# Design review: a minibinder against a Bacteroidota EGF-like domain-containing protein

The target is an EGF-like domain-containing protein from Bacteroidota, possibly one domain of a longer chain, and the binder is a helical miniprotein of 84 residues.

Target sequence: MMKSFRNIALSALLTVGAFSAVTYTACNKDACKDVVCQNGGVCANGVCTCATGYEGTNCETKSTAKFIGSWSASDVCNGGNPDVYIVTIAQDPSAVDKVLVSNLGNYGCTTGGTISWNGSVNAMTLTINDNKCNYQFNATGTYNAATKSISFNYTAKYLTNTDNCTATLTK

Starting binder sequence: DDDVEEFIEELERALEEIKKNYPPEVVKLYEEFLKKIKAALKKAEKEPPNGGGGTLKEKMKKLRRELKRLYEEFIRELKKLLNQ

The two are predicted to dock like this:
Amino acid sequence: MMKSFRNIALSALLTVGAFSAVTYTACNKDACKDVVCQNGGVCANGVCTCATGYEGTNCETKSTAKFIGSWSASDVCNGGNPDVYIVTIAQDPSAVDKVLVSNLGNYGCTTGGTISWNGSVNAMTLTINDNKCNYQFNATGTYNAATKSISFNYTAKYLTNTDNCTATLTK
Amino acid sequence: DDDVEEFIEELERALEEIKKNYPPEVVKLYEEFLKKIKAALKKAEKEPPNGGGGTLKEKMKKLRRELKRLYEEFIRELKKLLNQ
């Protein structure tokens, strides 16, 4: 990961050089003069670069926001019968890019109770890699803005048994 | 494993308390309940979906239903025993 300080310093040097070239060739007004980037976003050349977990033209929106809510899920595992149930996704207060995904898969602990999976959001993707109630649960969900739905592919493993599933979440 | 093992341990701890505080007929009823719970769990463990056409999801739903049924049966029988 961070193998050496020289690699980090070299990357910073190249970035500074590129910025210097831009400042010397600019003939126009400050492109960021009237641009407000929220939530720690940084304006460069009239465009906001958003901090992790934020999006929108002015970084005004949490990336988790599109996933949050109560969803009707329809899924199929191992080519079997469809399963229909409710999934609830909530903001994890511990981090801006984290969510709690309740009941995806419609599995339960042996003693009862709904499983709440820990999920991470990056742009249009929600990822789960979690272990609870003896399940290994790995999921990738993609938000479709045109249909306002989420398509998940997931695996659930319990002992020697595996479900491979696709699920569609709609409101 | 841990979820099921903790559940069984919890039920066995309750048996020890029941033995101390309740008459033999209540103890026997609880012992029969515990035996049925263990049998259901053992059966579910033996019958994984190894290409037999079932899903893990369906098998676990059936197990949870059966455990709930056994608990409700136990509670009904216990109420009869205590209330006449």

The site on the target combines strands and loops. The strands supply the aromatic residues Y85, Y135, Y154 and Y158 and the acidic residues D75, D83 and D163, along with C77, A156, K157, N161 and T162. The loops supply N78 to G80, G105 to G112, C133, N134 and L159.

All structures and binding effects described here are computed, and none has been measured. Each variant is made from the working design, the best sequence up to that point, and is compared with it. The starting binder is the first working design, and the prediction cannot place it reliably on the target.

Variant 1. The binder mutations K57W and L67Y, both in helix 3, are together expected to reduce affinity. They exchange a flexible cation and an aliphatic side chain for bulky aromatics. Neither parent nor variant has a dependable placement, so contacts cannot explain the loss or assign it to either mutation. Both are discarded.

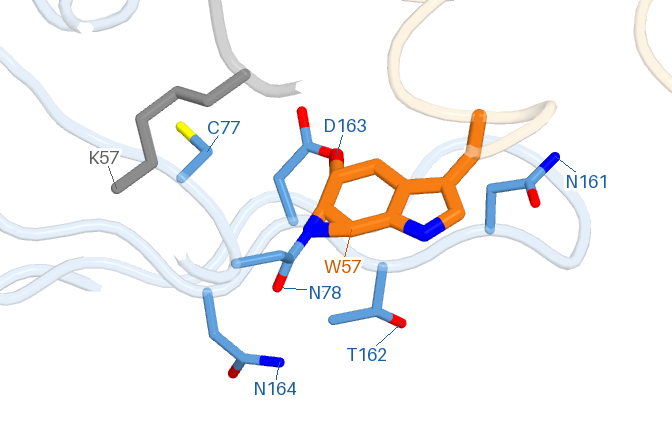
K57W near target C77, N78 and N161 to N164, with the old binder laid onto the new pose, the old side chain in gray, the new one in orange and target residues in blue. Only one of the repeated predictions is pictured each time, with dashes for its possible hydrogen bonds; some don't hold up in repeat predictions, and the text doesn't count them.

Variant 2. D3S, in the binder's N-terminal loop, is expected to leave affinity about the same. Serine removes a negative charge while keeping a small polar group, but the binding mode remains uncertain and there are no trustworthy contacts to compare. The working design keeps D3.

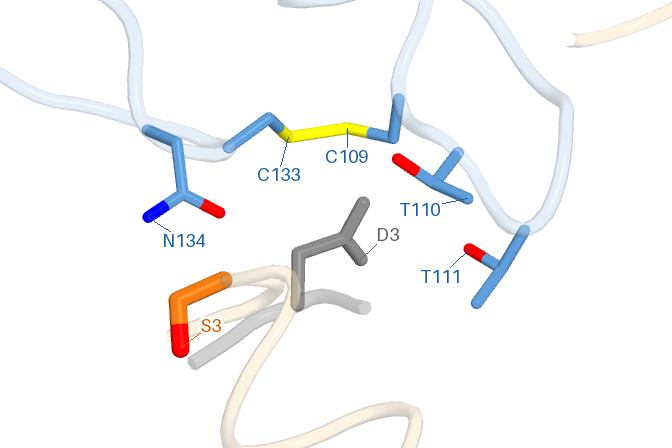
D3S with target C109, T110, T111, C133 and N134.

Variant 3. On its own, K57M in helix 3 is expected to reduce affinity. Methionine keeps much of lysine's length and flexibility but has no charge. Both replacements tried here remove the amino group, which hints that it is useful, although the still unresolved complex cannot confirm this. K57 stays.

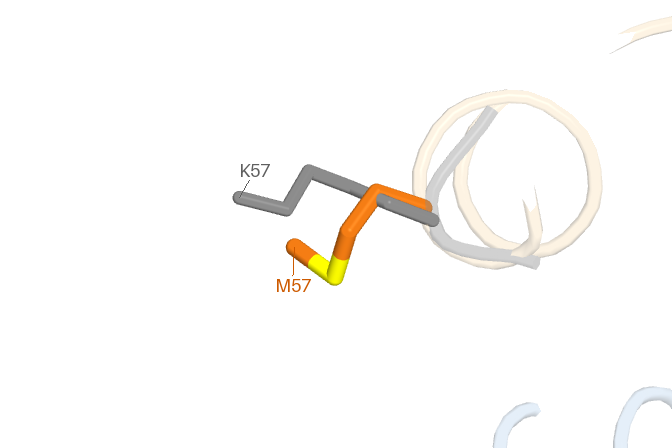
K57M with the old binder laid onto the new pose and no target residue close enough to be drawn.

Variant 4. A reduction in affinity is expected from M60Y, also in helix 3. A pliable, unbranched side chain becomes a rigid ring with a hydroxyl group. The position may tolerate that change of shape poorly, but neither sequence docks convincingly, so this is only an inference. M60 is retained.

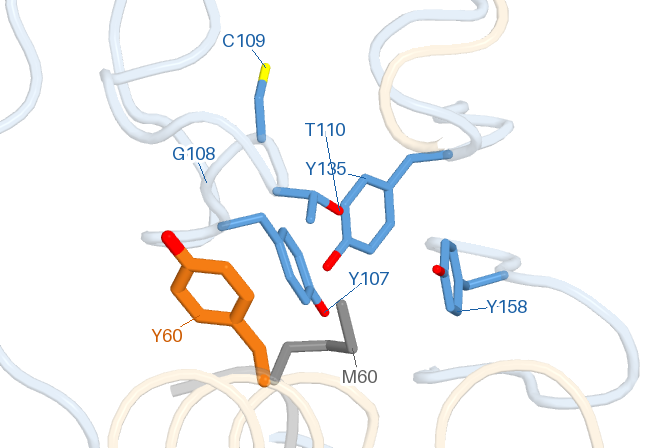
M60Y with target Y107, G108, C109, T110, Y135 and Y158.

Variant 5. P49L, in the loop between binder helices 2 and 3, is expected to enhance affinity. For the first time the binder has a credible position on the target, with L49 resting against target N161. Leucine offers a longer nonpolar side chain and lifts proline's restriction on the backbone, and either change could help the loop settle. P49L enters the working design.

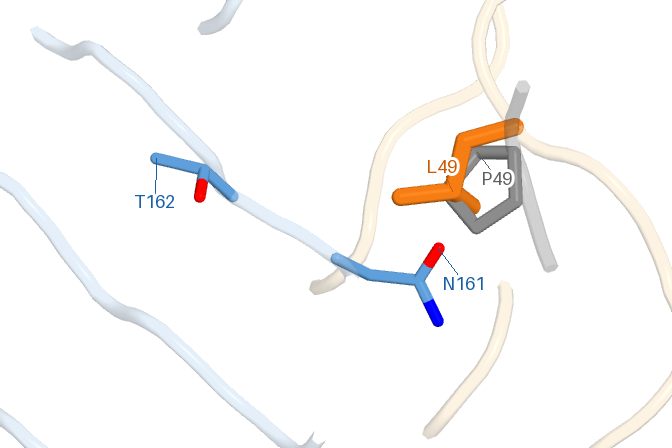
P49L with target N161 and T162.

Variant 6. No appreciable change in affinity is expected from D1G, at the binder's N-terminus. Aspartate only grazes target N134, and glycine does the same. The side chain at this chain end therefore seems to contribute little, and the working design keeps D1.

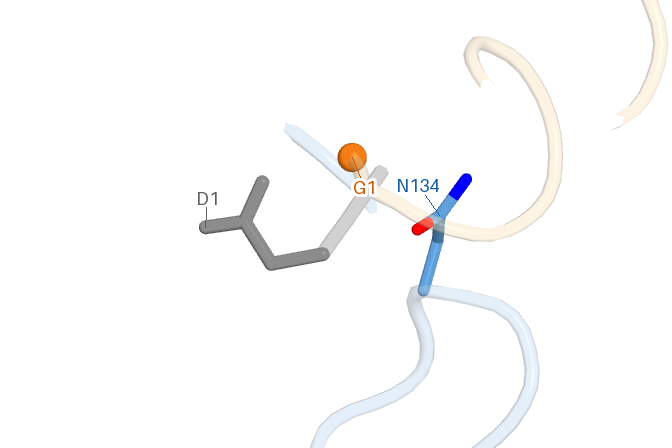
D1G beside target N134, with the old binder laid onto the new pose.

Variant 7. K59Y in helix 3 is expected to reduce affinity. K59 makes only glancing contact with target N161, yet with tyrosine the binder no longer has a reliable placement. So light a contact does not account for the loss, though a ring might crowd the area where binder L49 also meets N161. The mutation is dropped.

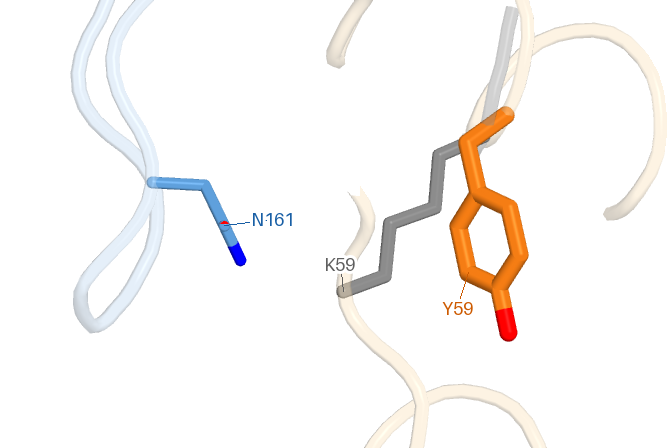
K59Y beside target N161.

Variant 8. Changing the loop residue again, with L49H, is expected to reduce affinity. Leucine lies against target N161, whereas histidine returns the complex to an uncertain arrangement. Histidine removes proline's backbone restriction just as leucine does, so loop freedom alone is unlikely to explain leucine's advantage. Its aliphatic shape probably matters too, and L49 remains.

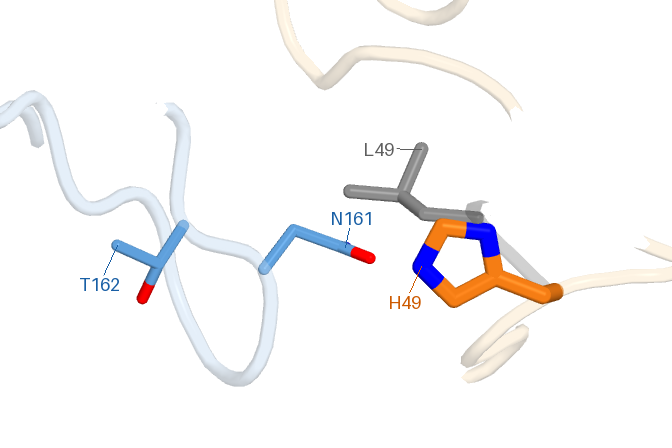
L49H with target N161 and T162.

Variant 9. Affinity is expected to fall with L67N in helix 3. L67 merely brushes target T110, but the asparagine variant cannot be positioned with confidence. Asparagine is polar and a poorer helix former than leucine, so the cost may arise within the binder's own fold. L67 is kept.

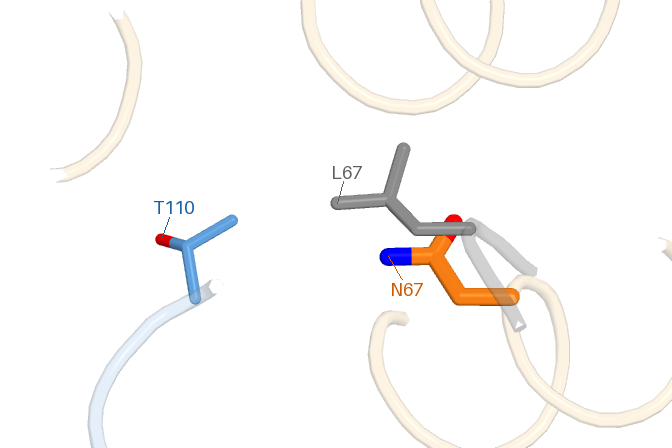
L67N beside target T110.

Variant 10. D3S, now made in the N-terminal loop of a binder carrying L49, is expected to enhance affinity. D3 hydrogen-bonds to the side chain and backbone of target T110, lies against C133 and N134, and bonds to N134 through its own backbone. S3 keeps only a faint contact with N134, but its neighbors gain. Binder D2 settles against target C109, while the V4 backbone and E5 form hydrogen bonds to N134.

The smaller, neutral residue appears to let the whole N-terminal segment sit better. The same mutation makes no difference in variant 2, which suggests that it helps only once the binder has a defined place on the target. D3S joins P49L in the working design.

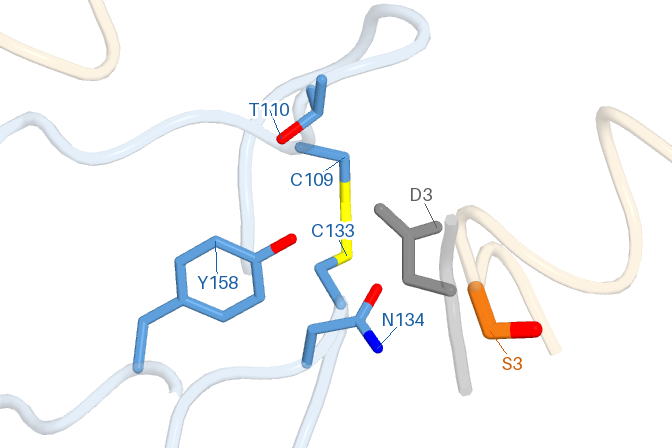
D3S with target C109, T110, C133, N134 and Y158.

Variant 11. Pairing E5L in helix 1 with L63F in helix 3 is expected to reduce affinity sharply. E5 hydrogen-bonds to target N134, L63 has no persistent target contact, and the double mutant loses its defined binding mode. Leucine cannot make glutamate's side-chain hydrogen bond, and phenylalanine may disturb packing between the binder's helices. Either could be responsible, and neither is kept.

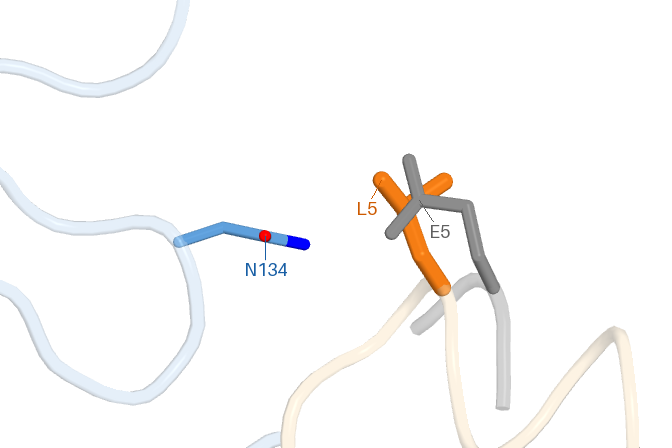
E5L beside target N134.

Variant 12. K61N and L63K, both in helix 3, are jointly expected to reduce affinity. K61 forms a salt bridge with target D83, which N61 exchanges for a hydrogen bond to the backbone of N106. Position 63 has no lasting target contact with either side chain. The binder shifts, gaining contacts from D2 to target C133 and from L49 to Y158. It loses the V4 and E5 hydrogen bonds to N134 and the contact between E45 and target L159.

Giving up a charge pair is a plausible cost, as is placing a charge at a position that may support the binder's fold. The two effects cannot be separated, and the working design is unchanged.

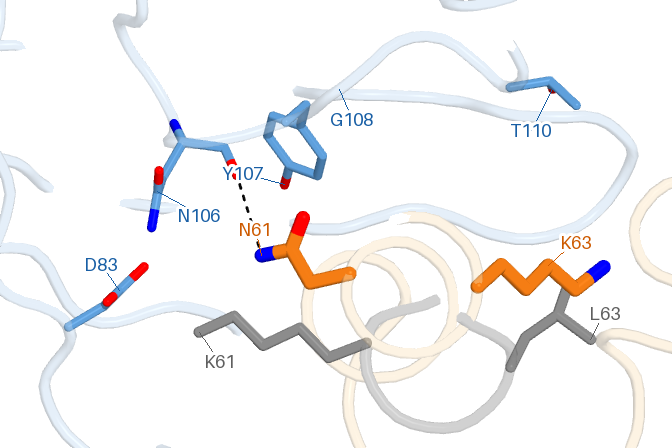
K61N and L63K with target D83, N106, Y107, G108 and T110.

Variant 13. Together, L41A and E45L in helix 2 are expected to enhance affinity greatly. L41 only skims target T110, and A41 makes no sustained target contact. E45 lies against target L159, while L45 covers both L159 and Y158. At the N-terminus, binder D2 gains hydrogen bonds with T110, including a backbone-to-backbone pairing, and V4 loses its backbone bond to N134.

Leucine is a natural match for an aromatic and aliphatic patch, where a carboxylate would pay to shed water. Alanine may meanwhile leave room for the T110 loop to approach the N-terminus. Both readings are reasonable, but neither mutation is tested alone, so the credit belongs to the pair. Both are carried forward.

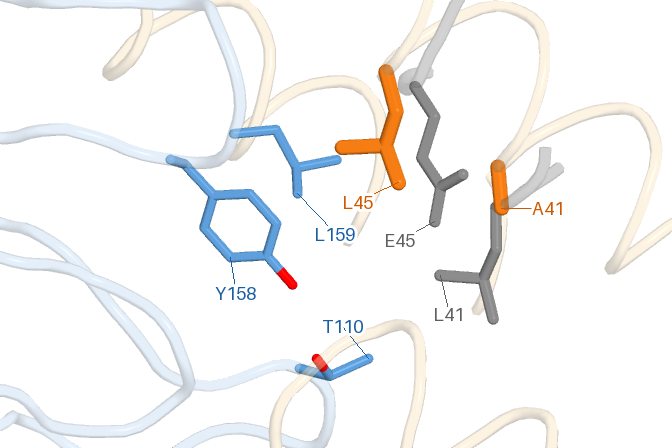
E45L and L41A with target T110, Y158 and L159.

Variant 14. M60L in helix 3 is expected to reduce affinity substantially. Both side chains lie against target Y135 and Y158, so the position's own partners do not reveal the cost. Around it, binder T55 gains contact with target N78, but packing is lost between V4 and Y158, L56 and Y107, and K57 and D83.

Branched leucine may fit against the tyrosines less easily than methionine and unsettle its neighbors. The earlier loss with M60Y is also consistent with a need for a slender, flexible side chain. M60 stays.

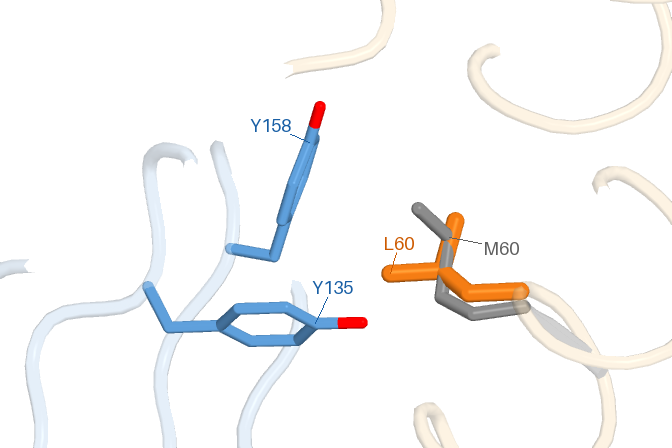
M60L with target Y135 and Y158.

Variant 15. With R64Y in helix 3, affinity is expected to be essentially unchanged. R64 hydrogen-bonds to the backbone of target G108 and lies against G108 and T110. Tyrosine preserves these interactions, reaches C109 and adds a hydrogen bond to Y135. Elsewhere, binder D1 bonds to the backbone of target C133 and L56 meets A156, while V4 loses its packing against Y158.

Both side chains offer a flat surface and a hydrogen-bond donor, which may be what this part of the site needs. The added contacts bring no clear predicted benefit, and R64 is retained.

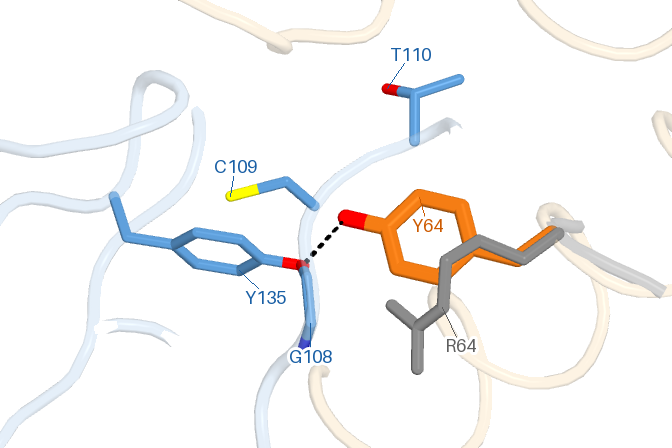
R64Y with target G108, C109, T110 and Y135.

The best design overall is variant 13, which carries D3S, L41A, E45L and P49L. Its interface is predicted with confidence, and its expected affinity is far greater than that of the starting binder.

Final binder sequence: DDSVEEFIEELERALEEIKKNYPPEVVKLYEEFLKKIKAAAKKALKEPLNGGGGTLKEKMKKLRRELKRLYEEFIRELKKLLNQ

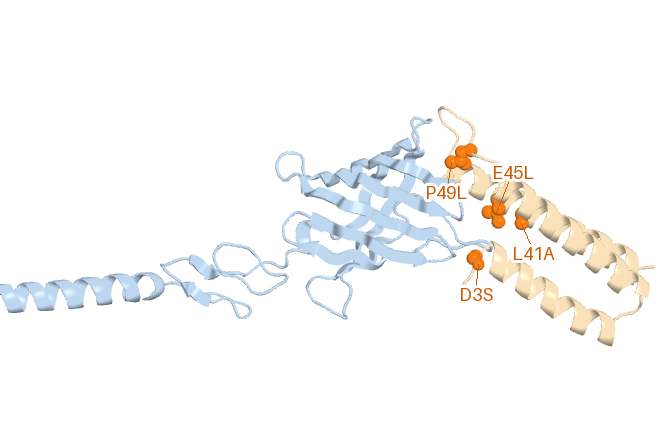
The whole final complex, with the target in pale blue, the binder in pale orange and side chains that differ from the start as orange spheres.

For this target, the predictions favor nonpolar side chains around Y158, with polar contacts on either side. Binder M60 lies against target Y135 and Y158, and methionine is preferred there over leucine or tyrosine. L56, which is never varied, contacts target Y107, Y135, K157, Y158, N161 and D163. Leucine at binder position 45 covers Y158 and L159, and is supported in combination with alanine at 41. Leucine at 49 meets N161 and does better than proline or histidine.

On the acidic side of the site, the predictions favor lysine at binder position 57. In the final model it forms salt bridges with target D75 and D83 and hydrogen bonds with Y154 and the G105 backbone, which may explain its poor tolerance of replacement. The backbone of the binder's glycine-rich loop bonds to nearby N78.

Along the target's G108 to T111 loop, the models favor hydrogen-bonding partners. Binder D2 engages T110 and T111, serine is preferred to aspartate at position 3, and either arginine or tyrosine at 64 can bond to the G108 backbone. Binder V4 and E5 also pack against and hydrogen-bond to Y158.

The changes that the predictions disfavor include removing the charge at binder position 57, branching or a ring at 60, tyrosine at 59 and asparagine at 67. E5, K61 and L63 are also best kept, although the evidence for them comes only from paired mutations. Extra contacts alone do not ensure higher predicted affinity, so each mutation is best judged by how the whole interface responds.